Engineer: Which surface of the target does the binder cover?

Analyst: A patch made mostly of loops on the large ribosomal subunit protein uL6 from Candidatus Altarchaeota, with aromatic, aliphatic and charged side chains. All structures and effects discussed here are computed, with no measurement behind them.

Engineer: The target sequence is: MEKKRELEIEVPEGVEVEIVDNQVIVKNDSGQVTRKFSSFHVDMEKKDNRIILSSKASNKRVKSLVGTARGDLSNMIKGVTEGVSYKLKILYSHFPMNVKVQGQNVIIENFIGEKYPRKSRILDGVNVEINGQDITVSGIDKENVAQSAANLEQATKISKLDPRVFQDGIYIVEKDGKQIS

The starting binder, a 94-residue minibinder, is: GESEEERRRRAYRILRPLLVDKREILRRLLRYYRRGYEPEESINQLAHYYKYKFWRRYGRYPTPMEMKVLYDILDREYAKFRRYLARRGLLRGQ

Folding the sequences together gives this model.
Amino acid sequence: MEKKRELEIEVPEGVEVEIVDNQVIVKNDSGQVTRKFSSFHVDMEKKDNRIILSSKASNKRVKSLVGTARGDLSNMIKGVTEGVSYKLKILYSHFPMNVKVQGQNVIIENFIGEKYPRKSRILDGVNVEINGQDITVSGIDKENVAQSAANLEQATKISKLDPRVFQDGIYIVEKDGKQIS
Amino acid sequence: GESEEERRRRAYRILRPLLVDKREILRRLLRYYRRGYEPEESINQLAHYYKYKFWRRYGRYPTPMEMKVLYDILDREYAKFRRYLARRGLLRGQ
């Protein structure tokens, strides 16, 4: 017999969680993160120092959305308390790449000899630090940090018409302290 | 040593065989324009194509001067392309 799913997550001291309509806001002294959730499928209720998440239906898809929502909320709490950090590597063989932050963009010069620079958008609340060939993308909002890092990888993608010889680019090598291959 | 103008002339001679087919340039620029590429994106993309042809023909990457001359040529071709679009009423207002 299928039952509705219920999960809970503990809210650490110093962290405030607000639930307004279809949005959840997680905040502390460091700042705040806001996300929409599927209020049609998932109920969120604040009780003391916990958030109770429950499915509005018992089918497998809606129950999995509760798990996703709990994971998202856990990431938001971790983000405001510990921060989020992605690391990237600048790789080139023949044309030295010059990478710099300018306003809300990362400017990528001389990528594979290109005269006109490429630009990568930095989302709100995200900090980009460049040290030699290492780039650190950090902030409290995991979604914005991850997207800003992905924008850098995407900005240096080589056209399908390029020979397989060119492997230059900017590549994510570490997500939130965990190395990737 | 060799003057900058001499280096430019030598780069031009090396690049010339790759750039003789002006209809190919126009066809590629039309393709990029239809895809919504900005002018600088179009020029970079075209330059990437000719870097590939350069590599195939000479077995090496272009030098900085060769890249500079390539872009000088392609910038001029893009200017001709914009005039072509204007005469045909095809400019999108960018």
């Amino acid at each position: 017999m299928e039952k509705k799913r219920e999960l809970e997550i503990e809210v650490p001291e110093g962290v405030e969680v607000e639930i307004v309509d279809n949005q959840v806001i997680v905040k502390n002294d460091s700042g705040q993160v806001t996300r929409k959730f599927s209020s049609f499928h998932v109920d969120m209720e604040k009780k003391d120092n916990r958030i109770i998440l429950s499915s509005k239906a018992s089918n497998k898809r809606v129950k999995s959305l509760v798990g996703t929502a709990r994971g998202d909320l856990s990431n938001m709490i971790k983000g405001v308390t510990e921060g989020v950090s992605y690391k990237l590597k600048i790789l080139y063989s023949h044309f030295p790449m010059n990478v710099k932050v300018q306003g809300q963009n990362v400017i990528i010069e001389n990528f594979i000899g290109e005269k006109y620079p490429r630009k990568s958008r930095i989302l709100d609340g995200v900090n980009v630090e460049i040290n030699g060939q290492d780039i650190t993308v950090s902030g409290i909002d995991k979604e914005n940090v991850a997207q800003s890092a992905a924008n850098l990888e995407q900005a240096t993608k080589i056209s399908k018409l390029d020979p397989r010889v060119f492997q230059d680019g900017i590549y994510i090598v570490e997500k939130d302290g965990k190395q990737i291959s | 040593g060799e003057s900058e103008e001499e280096r430019r002339r030598r780069a031009y001679r090396i690049l010339r065989p790759l750039l003789v087919d002006k209809r190919e340039i126009l066809r590629r620029l039309l393709r990029y324009y239809r895809r919504g590429y900005e002018p600088e994106e179009s020029i970079n993309q075209l330059a990437h194509y000719y870097k590939y042809k350069f590599w195939r023909r000479y077995g090496r990457y272009p030098t900085p001067m060769e890249m500079k001359v390539l872009y000088d040529i392609l910038d001029r071709e893009y200017a001709k392309f914009r005039r072509y679009l204007a005469r045909r009423g095809l400019l999108r207002g960018q």

Each step is compared with the best design so far, the template. What does Gln45Glu do in the binder's third helix?

Analyst: It is predicted to be harmless. The glutamine has no steady contact, and the glutamate only grazes the target's Arg118 and Ser159. The template stays.

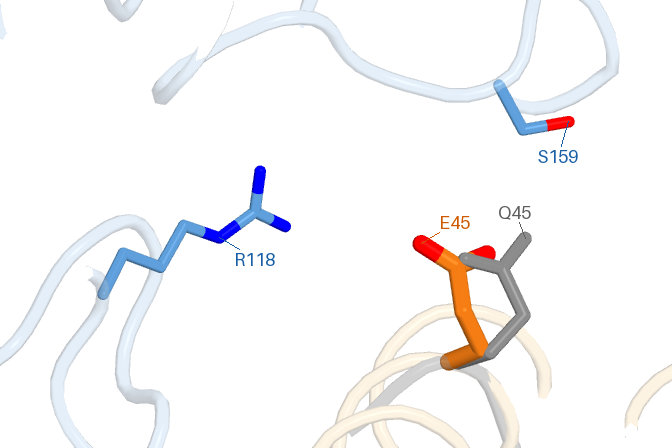
Gln45Glu near Arg118 and Ser159, with the old side chain gray, the new one orange and target residues blue. Only one of the repeated predictions is pictured each time, with dashes for its possible hydrogen bonds; only those that persist from model to model count as bonds in the text.

Engineer: And next door, Asn44Leu?

Analyst: That ranks worse. The asparagine rests against the target's Glu114 and Tyr116 and hydrogen-bonds to the Tyr116 backbone. Leucine's side chain cannot form such a bond, and no reliable binding arrangement emerges.

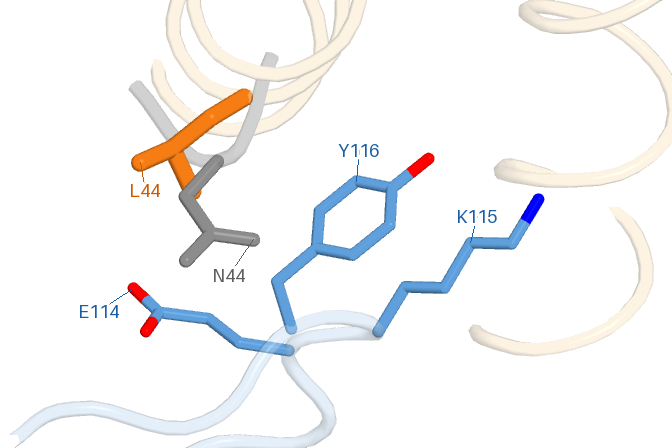
Asn44Leu beside the target's Glu114, Lys115 and Tyr116.

Engineer: What about Asn44Lys?

Analyst: The predicted effect is negative, again without a dependable pose. Lysine can donate hydrogen bonds and might complement the target's Glu114, so polarity alone seems insufficient here. Asn44 stays.

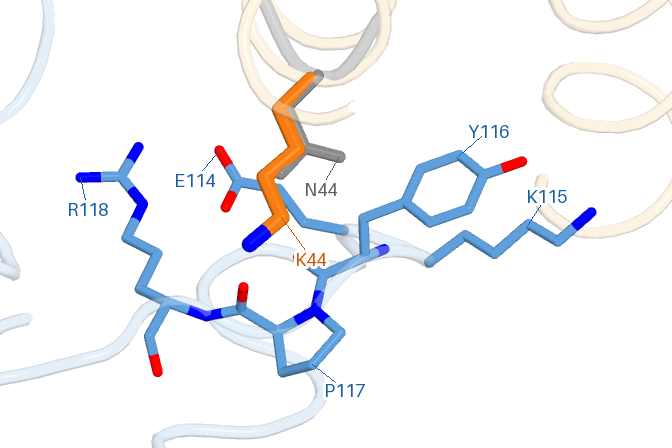
Asn44Lys laid onto the template's pose, beside target residues Glu114 to Arg118.

Engineer: How does Glu40Val fare, a turn earlier?

Analyst: It ranks about the same and is not kept. Valine leans on the target's Tyr116 as glutamate does, so the charge looks dispensable. Asn44's bond to the target backbone disappears without apparent cost.

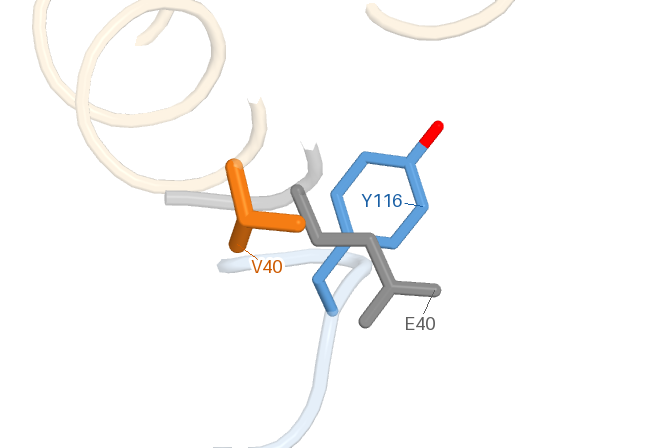
Glu40Val beside the target's Tyr116.

Engineer: And Asn44Gly/Gln45Asp together?

Analyst: The pair is predicted to be harmful, and its placement is uncertain. Glycine removes the side chain that meets the target's Glu114 and Tyr116 and can loosen a helix, but aspartate's share cannot be separated.

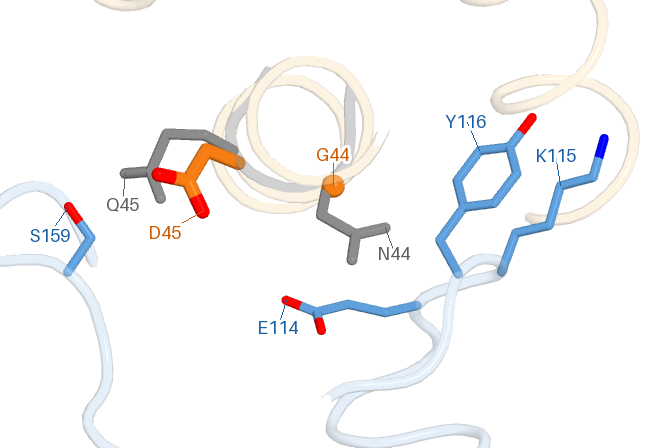
Asn44Gly/Gln45Asp laid onto the template's pose, near the target's Glu114, Tyr116 and Ser159.

Engineer: What comes of Tyr61Arg/Tyr71Phe, in a loop and the fourth helix?

Analyst: The predicted effect is neutral, so neither is adopted. Tyr61 lies against the target's His94 and Phe166; arginine keeps Phe166, hydrogen-bonds to the Val165 backbone and forms a salt bridge with Asp168. Phe71 still covers the target's Glu114, Lys115 and Tyr116, but lacks the hydroxyl that bonds to the Lys115 backbone. A gain and a loss may cancel.

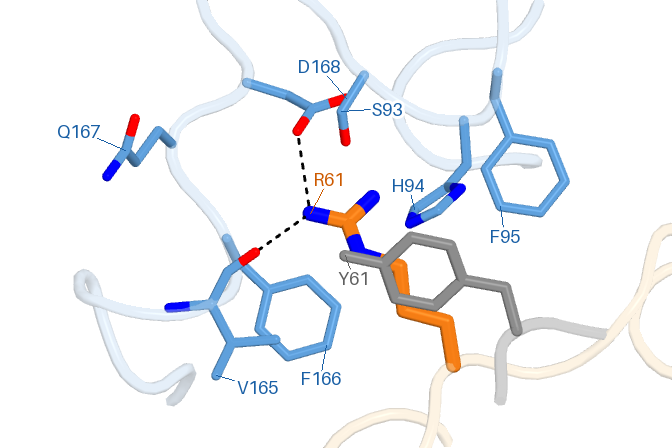
Tyr61Arg near the target's His94, Val165, Phe166 and Asp168.

Engineer: And Lys51Leu/Trp55Val, in the third helix?

Analyst: This ranks far better and becomes the template. Lysine hydrogen-bonds to the backbone of the target's Ile112, whereas leucine nestles against Phe95, Ile112 and Phe166. Tryptophan rests on the target's Val165, while the smaller valine just brushes Phe166, and the binder's Tyr52 now meets Val165. Covering this hydrophobic cluster without a charge plausibly helps, though the credit belongs to the pair.

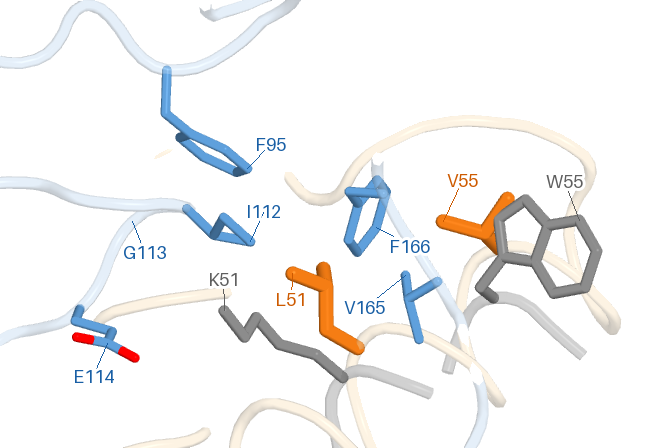
Lys51Leu/Trp55Val against the target's Phe95, Ile112, Val165 and Phe166.

Engineer: What does Glu40Met/Ile43Leu do?

Analyst: It is predicted to be harmless and is left out. Both positions touch the target's Tyr116 before and after, suggesting that this ring accepts various neighbors.

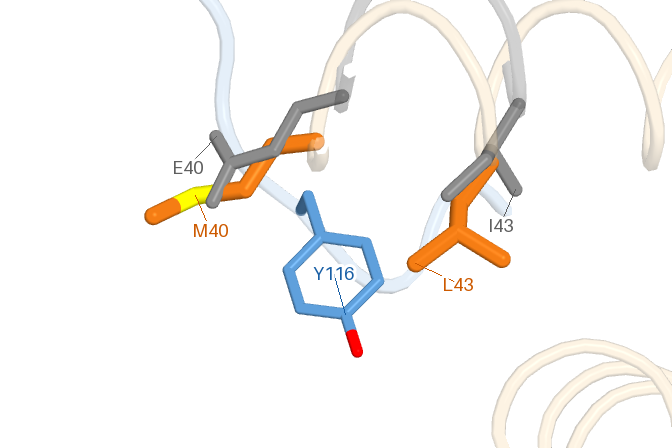
Glu40Met/Ile43Leu beside the target's Tyr116.

Engineer: And Gly1Glu, at the binder's tip?

Analyst: The ranking hardly moves. Neither residue has a lasting contact with the target, and the template is unchanged.

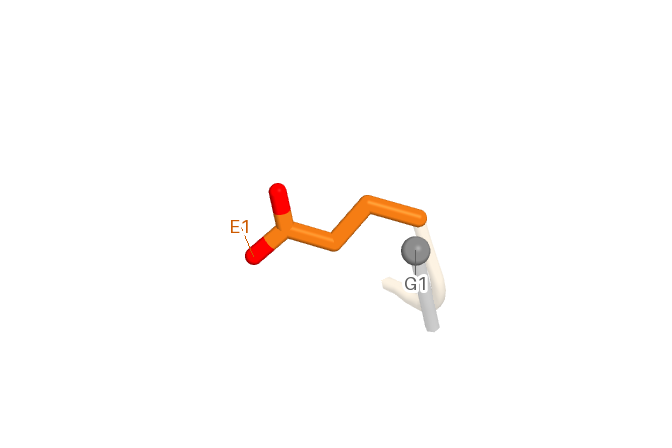
Gly1Glu, with no target residue close enough to draw.

Engineer: What about Tyr61Arg alone?

Analyst: It is predicted to be helpful and joins the template. Arginine retains tyrosine's contacts with the target's His94 and Phe166, adds Val165, hydrogen-bonds to Ser93 and pairs with Asp168. Its long stem and charged tip seem suited to this mixed surface. The binder's Pro64 also settles against the target's Phe95. The earlier neutral result had both Tyr71Phe and a different template, so either could explain the difference.

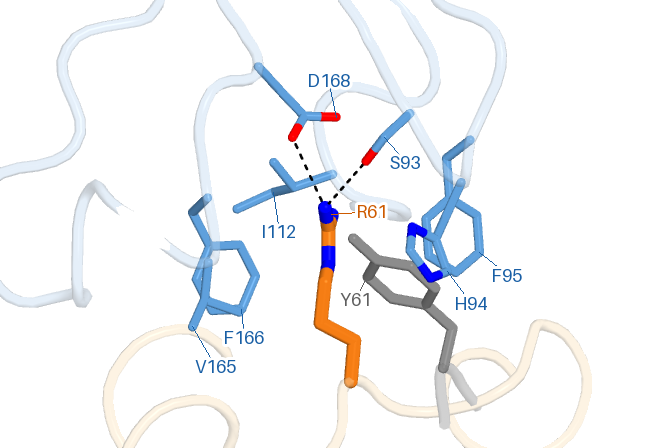
Tyr61Arg among the target's Ser93, His94, Val165, Phe166 and Asp168.

Engineer: How does Asn44Trp/Arg61Asn compare?

Analyst: It ranks far worse, with no trustworthy pose. Tryptophan puts a bulky ring where asparagine meets the target's Glu114 and Tyr116, and Asn61 lacks the charge for a salt bridge to Asp168. Either or both could be responsible.

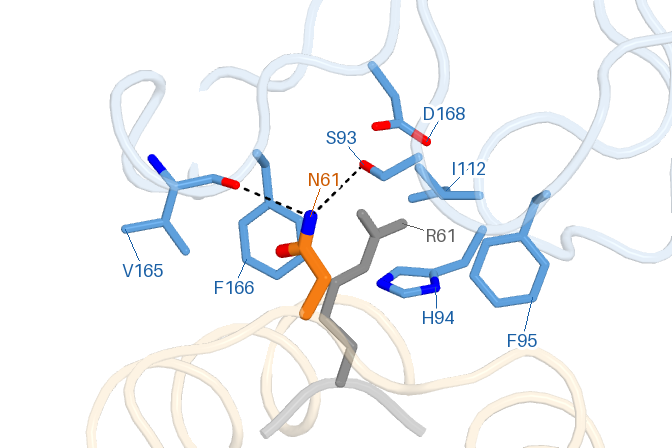
Arg61Asn near the target's Ser93, His94, Phe166 and Asp168.

Engineer: And Tyr52Met, in the third helix?

Analyst: The predicted effect is neutral. Both side chains only skim the target's Lys160 and Leu161. The binder's Val55 gains contact with Val165, but the template keeps tyrosine.

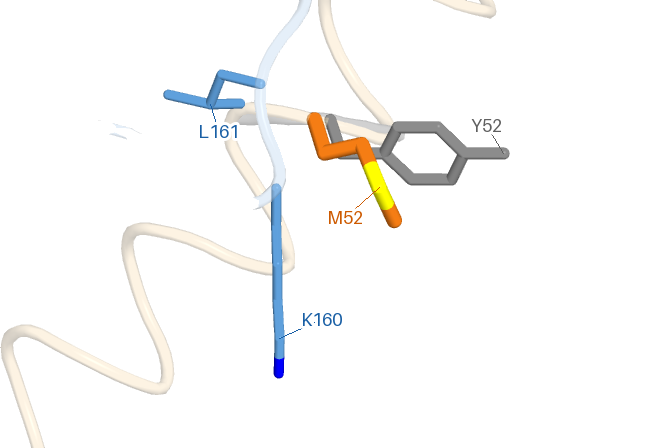
Tyr52Met near the target's Lys160 and Leu161.

Engineer: What happens with Pro64Leu/Tyr71Arg, in the fourth helix?

Analyst: They are predicted to be very harmful, leaving the binder's position unresolved. Proline sits on the target's Phe95, and tyrosine spans Glu114 to Tyr116. Leucine may disturb the start of the helix, and arginine would bring positive charge near the target's Lys115, but neither is isolated.

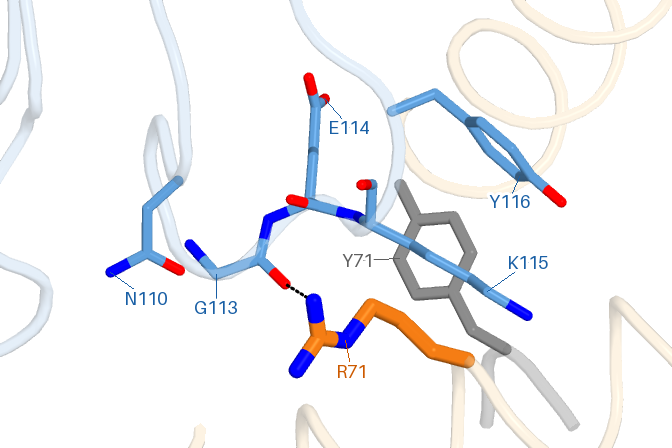
Tyr71Arg beside the target's Glu114, Lys115 and Tyr116.

Engineer: And Glu40Ala?

Analyst: Harmless, by prediction, and not carried forward. Even alanine reaches the target's Tyr116, so the rest of the glutamate apparently contributes little.

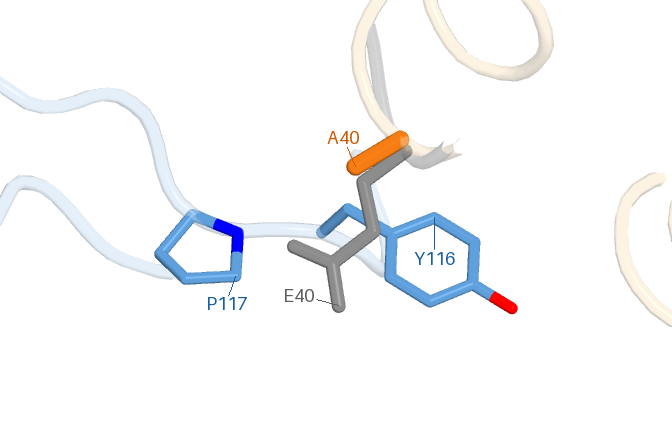
Glu40Ala beside the target's Tyr116 and Pro117.

Engineer: What about Thr63Ser, in the loop before the fourth helix?

Analyst: It ranks level with the template, which stays. Both residues make only glancing contact with the target's Phe95, so the lost methyl probably matters little.

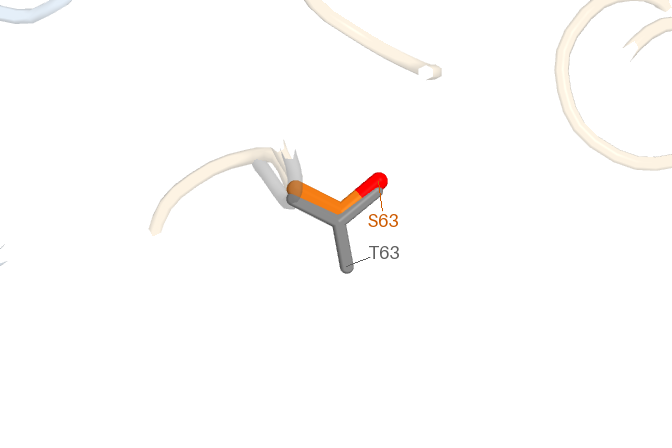
Thr63Ser, with no target residue close enough to draw.

Engineer: And His48Glu, in the third helix?

Analyst: The predicted effect is positive, and it enters the template. Histidine is only in faint contact with the target's Ile112 and Leu161, while glutamate forms a salt bridge with Arg118. That attraction seems to outweigh the like charge of the target's nearby Glu114. The binder's Val55 also gains contact with Val165.

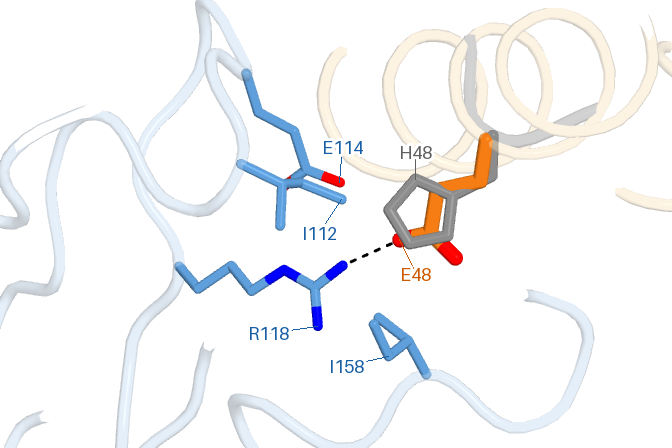
His48Glu among the target's Ile112, Glu114, Arg118 and Ile158.

Engineer: What does Tyr52Met do on this template?

Analyst: Again it is predicted to be harmless and is not kept. Methionine, like tyrosine, stays at the fringe of the target's Lys160 and Leu161.

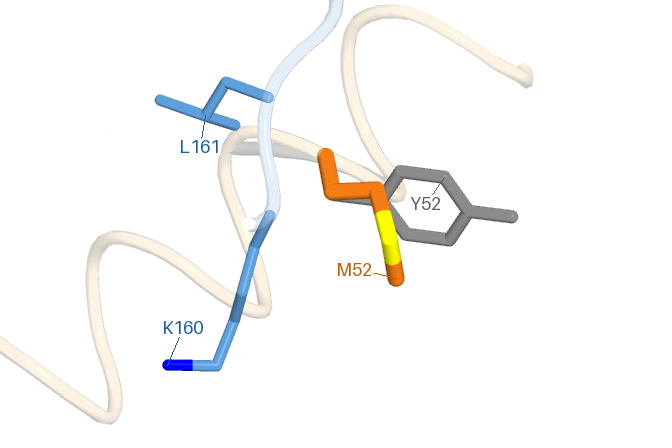
Tyr52Met beside the target's Lys160 and Leu161.

Engineer: And Asn44His?

Analyst: It ranks far worse. Asparagine here hydrogen-bonds to both the target's Glu114 and the Tyr116 backbone; histidine touches both residues but keeps only the backbone bond. The binder's Gln45 and Glu48 gain contacts with the target's Lys160, while Leu51 loses Ile112 and Val55 loses Val165. The larger ring may shift the helix, so a backbone bond alone is evidently not enough.

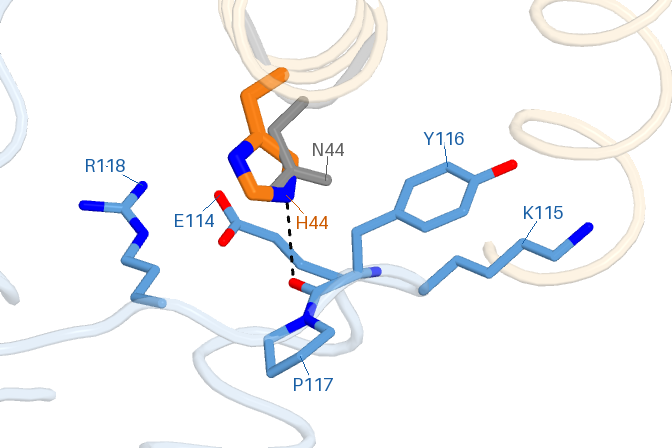
Asn44His beside target residues Glu114 to Arg118.

Engineer: Which design is best overall?

Analyst: The one carrying His48Glu/Lys51Leu/Trp55Val/Tyr61Arg. It ranks far better than the start, and its interface is predicted with confidence.

Its sequence is: GESEEERRRRAYRILRPLLVDKREILRRLLRYYRRGYEPEESINQLAEYYLYKFVRRYGRRPTPMEMKVLYDILDREYAKFRRYLARRGLLRGQ

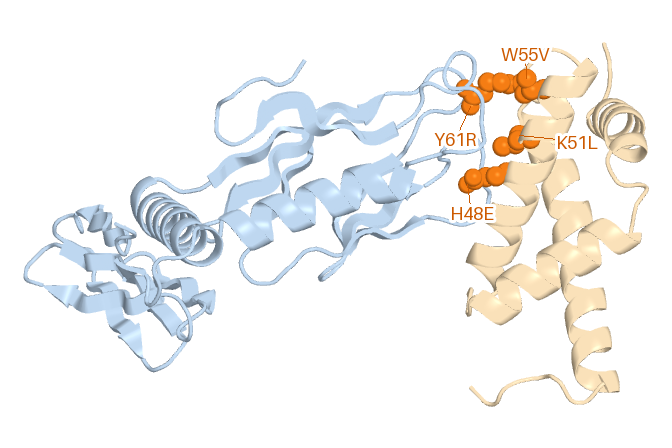
The final complex, with the target pale blue, the binder pale orange and side chains that differ from the start as orange spheres.

Engineer: So what does this target want from a binder?

Analyst: The predictions favor aliphatic side chains, Leu51 and Val55 together, over the target's Ile112, Val165 and Phe166. They also favor complementary charges on either side: Arg61 for the target's Asp168, and Glu48 for its Arg118. At binder position 44 they favor asparagine, compact and polar, against the target's Glu114 and Tyr116 backbone; every variant replacing it ranks worse.

In the fourth helix, Pro64 and Met67 cover the target's Phe95, Tyr71 lies along Glu114 to Tyr116, and Asp75 pairs with Lys115, though none is tested alone. Binder positions 1, 40, 43, 45, 52 and 63 tolerate the replacements tried. The predictions argue against replacing Asn44, combining Pro64Leu with Tyr71Arg, or restoring lysine and tryptophan together at 51 and 55.